The target is the putative death-on-curing protein DOC from Leptospiraceae.

Target sequence: MLDDIIFLSIEDVILIHKNQIEMYGGAANIRDYGLLESAINQPMTTFDGVSLHPSLFDKAAAYLYYLCKNHPFLDGNKRVALASSLVFLDINGYDILDPNEILYDFVIGVAEGKYKIEEIKNTLESLAKLNI

Starting minibinder: SPTPEEIKNVFTTQMKILLTLMVRQARKQGITEEEIEELAEKAWPKFVREAQQFAKEYVEENIDELYEIFKEILKEALQ

Backbone model:
């Protein structure tokens, strides 16, 4: 586990969301800024010095899970949740390869409450390849 | 179907995300500006391939303008 993990700021996630709306349509409005901030802070959260999301892939799963769960935007919550998770992994050394195109339906399942966060972590990790 | 201006906005926002995060990571690692510019040059062909998945004809017709925008965003991110 790297001490120098690069996390996404709230501004980064807002920009990712804007890009998803530009590509696929919908309203760009933030529905609940506090729930957005809460979701973005989850991957870096500790209690008594212990990370709630210890591995890189636990952190990536937290972005996906909490952006879906907290529903902070009017539109595009599933899209930004996935995109943010993938951008986070990419800047920290991992490409996600989805040749069988499972992630679209998987993220719908996450938003519907079908998956625990650990299942999201395992799915992302199974699709991951080191950059280079 | 998106207009050329809408497609340009999509790619401009994508470049901003990519280059802002690349510069932030590189500075945390102590990499020089010259080395960051080299990383960006290596990232350019990958960006083009991904952009072509979204709007192939637009990219082919506007590749030089897109490259100039990419360089401008990198310059701004390095400030």
């Amino acid at each position: 586990m790297l001490d120098d993990i690069i996390f996404l700021s709230i501004e980064d996630v807002i920009l990712i969301h804007k890009n998803q709306i530009e590509m696929y349509g919908g309203a760009a409005n933030i529905r609940d800024y506090g729930l957005l901030e809460s979701a973005i802070n989850q991957p870096m959260t500790t209690f008594d010095g212990v990370s709630l999301h210890p591995s890189l892939f636990d952190k990536a799963a937290a972005y996906l899970y909490y952006l879906c769960k907290n529903h902070p935007f009017l539109d595009g919550n599933k899209r930004v949740a996935l995109a943010s998770s993938l951008v986070f992994l990419d800047i920290n050394g991992y490409d996600i390869l989805d040749p069988n195109e499972i992630l679209y339906d998987f993220v719908i399942g996450v938003a519907e409450g079908k998956y625990k966060i650990e299942e999201i972590k395992n799915t992302l990790e199974s699709l991951a390849k080191l950059n280079i | 179907s998106p207009t050329p201006e809408e497609i340009k906005n999509v790619f401009t926002t994508q470049m901003k995300i990519l280059l802002t995060l690349m510069v932030r990571q590189a500075r945390k690692q102590g990499i020089t500006e010259e080395e960051i510019e080299e990383l960006a040059e290596k990232a350019w062909p990958k960006f083009v391939r991904e952009a072509q998945q979204f709007a192939k004809e637009y990219v082919e017709e506007n590749i030089d303008e897109l490259y100039e925008i990419f360089k401008e965003i990198l310059k701004e991110a390095l400030q």

Every structure here is a computer model, and every effect on binding is predicted from those models rather than measured.

## Arginine at 50

What does arginine do in place of the binder's Glu50, a second-helix residue with no lasting target contact? The swap is computed to be unfavorable, so the starting design remains the parent, the best design so far. Arg50 rests against the target's Asp90 and forms salt bridges with it and Asp95, contacts that leave the setback unexplained.

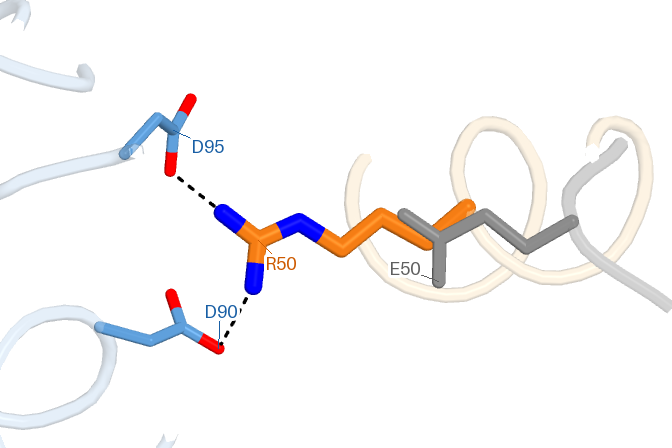
Arginine (orange) in place of Glu50 (gray), with the target's Asp90 and Asp95 in blue. Dashes in these pictures mark polar contacts in a single prediction; the text follows the consensus of the predictions, so the two can differ.

## Tryptophan at 13

Thr13, in the binder's first helix, touches the target's Leu15 and Asn19 and hydrogen-bonds to Glu22, so how does tryptophan fare in its place? Predicted binding is sharply reduced. The variant has no reliable modelled pose, but the large ring probably crowds a spot suited to a small polar group.

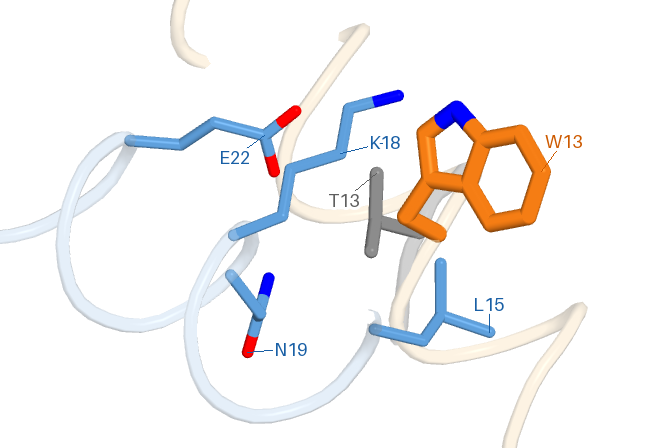
Tryptophan in place of Thr13, overlaid on the parent's pose beside target Leu15, Lys18, Asn19 and Glu22.

## Threonine at 17

What about threonine in place of Ile17, which lies one turn along, against the target's Leu15 and Ile16? This variant is a far poorer predicted binder. Its placement is uncertain, though a smaller, polar side chain would plausibly cover that hydrophobic patch less well.

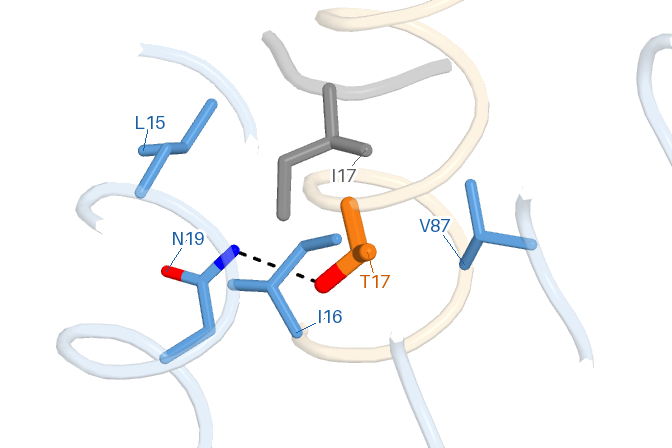
Threonine in place of Ile17, with target Leu15, Ile16, Asn19 and Val87.

## Histidine at 10

How does histidine do in place of Val10, a first-helix residue that touches the target's Glu22 and Met23 and makes a backbone hydrogen bond to Asn19? The predicted effect is strongly negative. No dependable pose emerges, perhaps because the polar ring fits badly where compact valine sits.

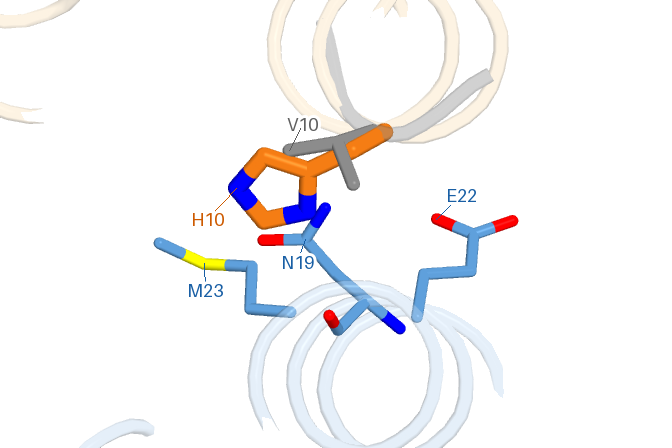
Histidine in place of Val10, overlaid on the parent's pose beside target Asn19, Glu22 and Met23.

## Leucine at 22

What comes of leucine in place of Met22, a first-helix residue that only grazes the target's Ile91? The swap is predicted to boost binding greatly, and this variant becomes the parent. Leu22 brushes Ile91 just as lightly, so the contacts do not explain the gain. Leucine is less flexible and may steady the binder's own packing.

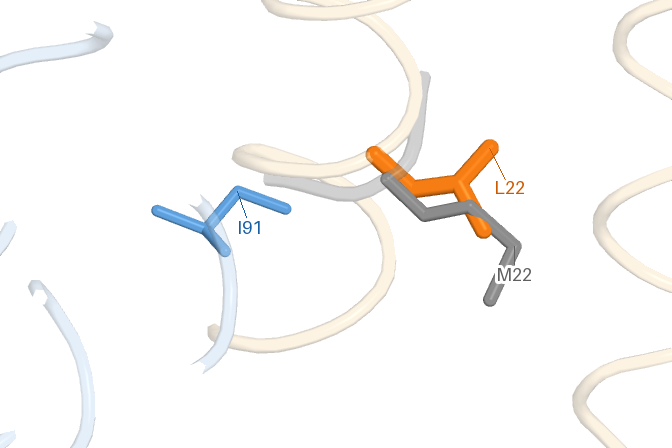
Leucine in place of Met22, with target Ile91.

## Arginine at 50 alongside Leu22

With Leu22 on board, what does arginine do in place of Glu50, which still has no consistent target partner? Predicted binding is again reduced. Arg50 pairs with the target's Asp95, showing that an added salt bridge need not improve a prediction.

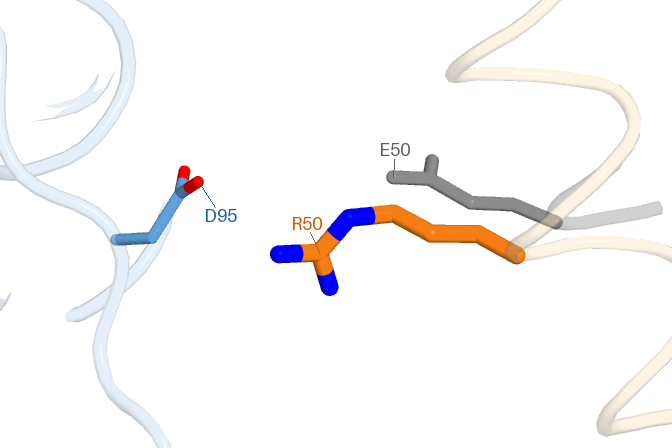
Arginine in place of Glu50, with target Asp95.

## Valine at 17

How does valine fare in place of Ile17, against the target's Leu15 and Ile16? It is computed to be highly unfavorable. Val17 still touches both, but the binder loses hydrogen bonds from Gln14 to the target's Asn19 and from Arg24 to the backbone of the target's Phe7. Taken with the threonine variant, this suggests that size matters here, and hydrophobicity alone is insufficient.

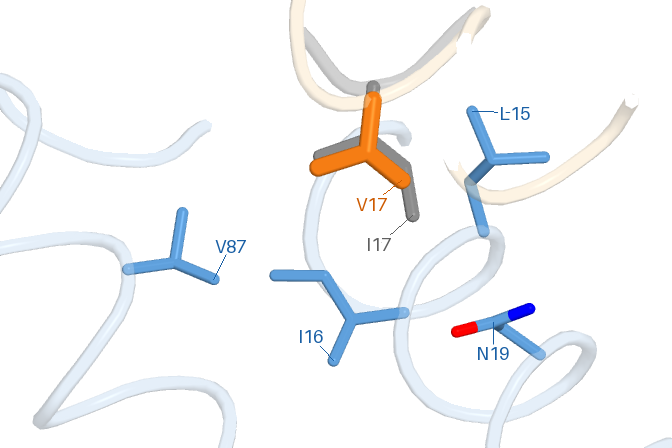
Valine in place of Ile17, with target Leu15, Ile16, Asn19 and Val87.

## Alanine at 54

What happens with alanine in place of Phe54, which leans from the second helix onto the target's Met23? The swap is predicted to diminish binding severely. Ala54 makes no lasting target contact, the binder's Gln14 lets go of the target's Asn19, and Arg24 loses its hydrogen bond to the target's Phe7 backbone. The ring may help seat the whole binder.

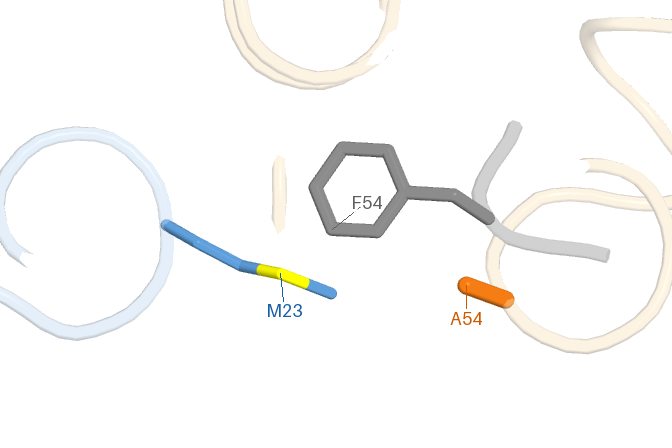
Alanine in place of Phe54, with target Met23.

## Leucine at 2, arginine at 50

What if the binder takes leucine in place of Pro2, in its opening loop, and arginine in place of Glu50, where neither old residue steadily touches the target? Predicted binding is improved, and both swaps join the parent. Leu2 skims the target's Glu22 and Met23, while Arg50 forms salt bridges with Asp90 and Asp95. Since Arg50 alone is unfavorable in the same parent, Leu2 appears to tip the balance, either by itself or in concert with the arginine.

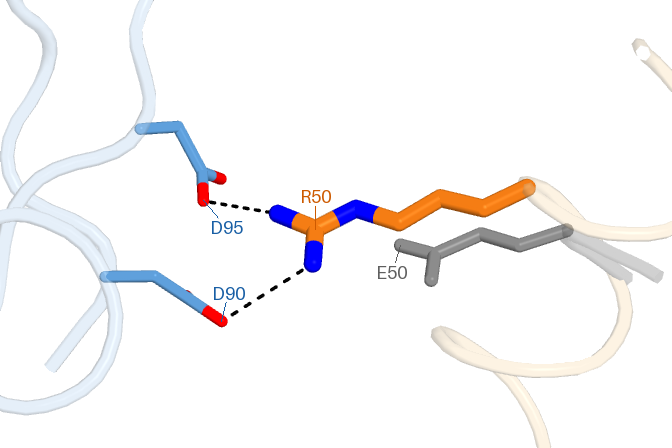
Arginine in place of Glu50 in the double variant, with target Asp90 and Asp95.

## Glutamate at 14, histidine at 28

In the first helix, Gln14 touches and hydrogen-bonds to the target's Asn19, while Lys28 meets the target's Ile6 and hydrogen-bonds to the Ile5 backbone. What follows from glutamate in place of Gln14 and histidine in place of Lys28? The variant is a much poorer predicted binder, with no trustworthy pose. Both hydrogen bonds may suffer, but neither swap can be singled out.

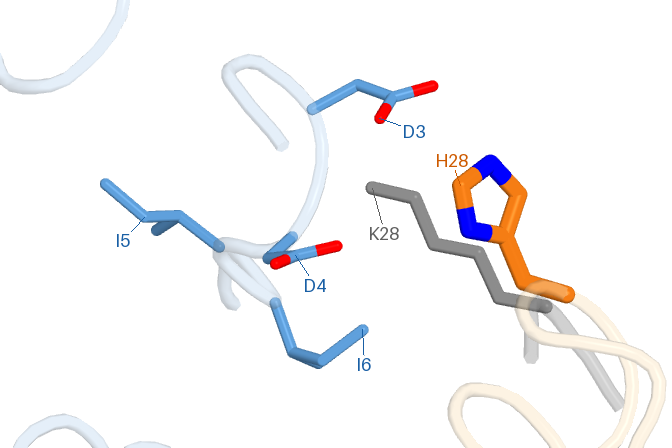
Histidine in place of Lys28, overlaid on the parent's pose beside target Asp3, Asp4, Ile5 and Ile6.

## Glutamate at 13, leucine at 46

The binder's Thr13 contacts the target's Leu15, Asn19 and Glu22, and its second-helix Lys46 forms salt bridges with Asp90 and Asp95. What do glutamate in place of Thr13 and leucine in place of Lys46 do together? The predicted effect is heavily negative.

Glu13 only grazes Asn19, and Leu46 lies against the target's Asn131. Elsewhere, the binder's Arg49 gains a salt bridge to Asp95 and Phe54 reaches the target's Tyr24, but Lys28 loses its bond to Ile5. Repulsion from Glu22 and the missing lysine charge could both contribute.

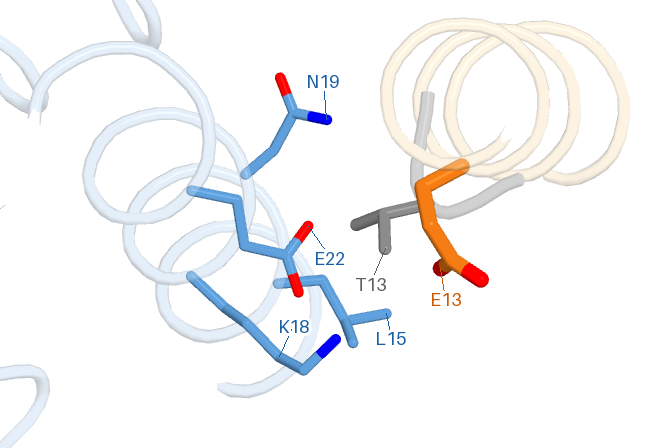
Glutamate in place of Thr13, with target Leu15, Lys18, Asn19 and Glu22.

## Tyrosine at 21

How does tyrosine do in place of Leu21, a first-helix residue nestled against the target's Leu8 and Ile91? Predicted binding is greatly reduced. The binder cannot be placed with confidence, possibly because the bulky, hydroxyl-tipped ring overfills this hydrophobic site.

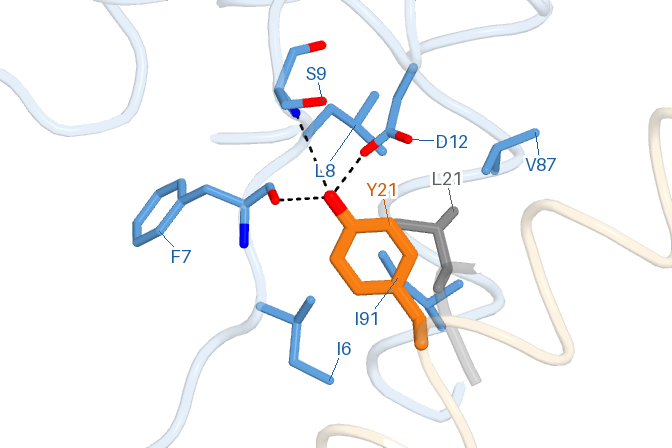
Tyrosine in place of Leu21, with target residues including Leu8, Asp12, Val87 and Ile91.

## Asparagine at 28

What about asparagine in place of Lys28, which touches the target's Ile6 and hydrogen-bonds to the Ile5 backbone? Predicted binding is essentially unchanged, and the parent keeps lysine. Asn28 holds on to Ile6 without the hydrogen bond, suggesting that this bond matters little.

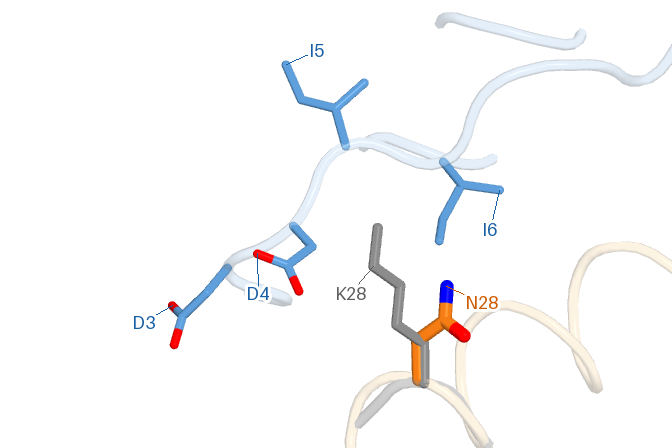
Asparagine in place of Lys28, with target Asp3, Asp4, Ile5 and Ile6.

## Phenylalanine at 14

What does phenylalanine do in place of Gln14, a hydrogen-bonding partner of the target's Asn19? The swap is computed to be very unfavorable. There is no convincing pose to inspect, but phenylalanine cannot reproduce the amide's hydrogen bond and may also be too large.

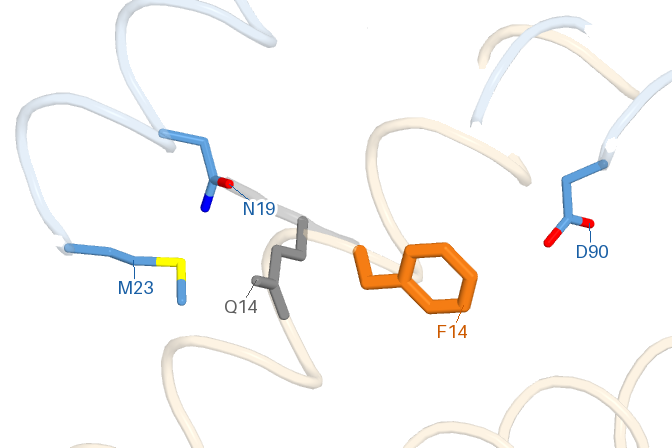
Phenylalanine in place of Gln14, with target Asn19, Met23 and Asp90.

## Proline at 21, isoleucine at 22

The binder's Leu21 rests on the target's Leu8 and Ile91, and Leu22 just brushes Ile91. What results from proline in place of Leu21 and isoleucine in place of Leu22? The predicted effect is roughly neutral, and neither swap is kept.

Both new residues lie against Ile91, and the binder's Ile17 gains contact with the target's Asn19 and Val87. Position 21 loses Leu8, Lys28 its bond to Ile5, and Lys46 its bridge to Asp95. Gains may offset losses, although proline usually strains a helix.

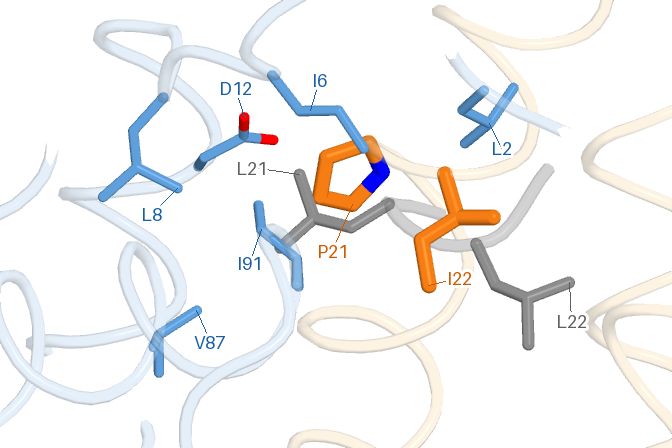
Proline in place of Leu21 and isoleucine in place of Leu22, with target residues including Leu8, Val87 and Ile91.

## Lysine at 25

How does lysine fare in place of Gln25, a first-helix residue that touches the target's Ile6 and Ile91 and hydrogen-bonds to the Ile91 backbone? This variant is a better predicted binder and becomes the parent. Lys25 makes the same contacts, so they offer no clear explanation. Its positive charge may suit the acidic target.

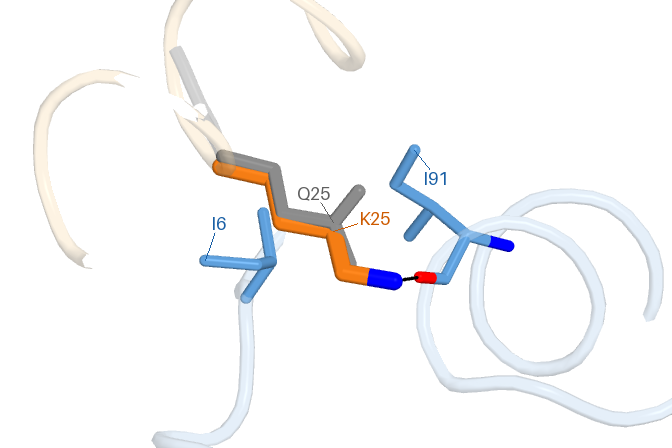
Lysine in place of Gln25, with target Ile6 and Ile91.

## What the predictions favor

The best design overall carries Leu2, Leu22, Lys25 and Arg50. It is a far better predicted binder than the start, with a confidently modelled interface.

Final sequence: SLTPEEIKNVFTTQMKILLTLLVRKARKQGITEEEIEELAEKAWPKFVRRAQQFAKEYVEENIDELYEIFKEILKEALQ

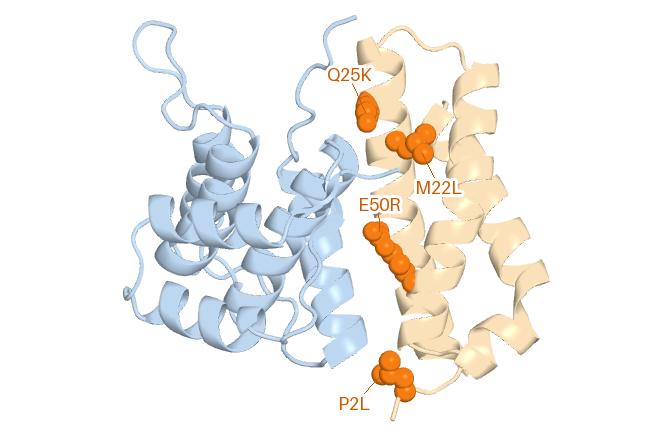
The final complex, with the target pale blue, the binder pale orange and side chains that differ from the start as orange spheres.

The predictions favor a closely fitted first helix. Hydrophobic Ile17 covers the target's Leu15 and Ile16, and Leu21 meets its Leu8 and Ile91. Around the target's Asn19, Glu22 and Met23, the binder does best with compact Val10, small polar Thr13 and the amide of Gln14, backed by aromatic Phe54 from the second helix. Leucine is strongly preferred to methionine at 22, despite scant target contact.

Positive side chains complete the modelled interface: Arg24 pairs with the target's Asp12, Lys25 reaches its Ile91 backbone, and Lys46 and Arg50 face its Asp90 and Asp95. Arg50, however, comes out ahead only alongside Leu2, and position 28 accepts asparagine about as well as lysine.

The predictions argue against rings at binder positions 10, 13 and 14, tyrosine at 21, smaller side chains at 17 or 54, and combining an acid at 13 with the loss of charge at 46.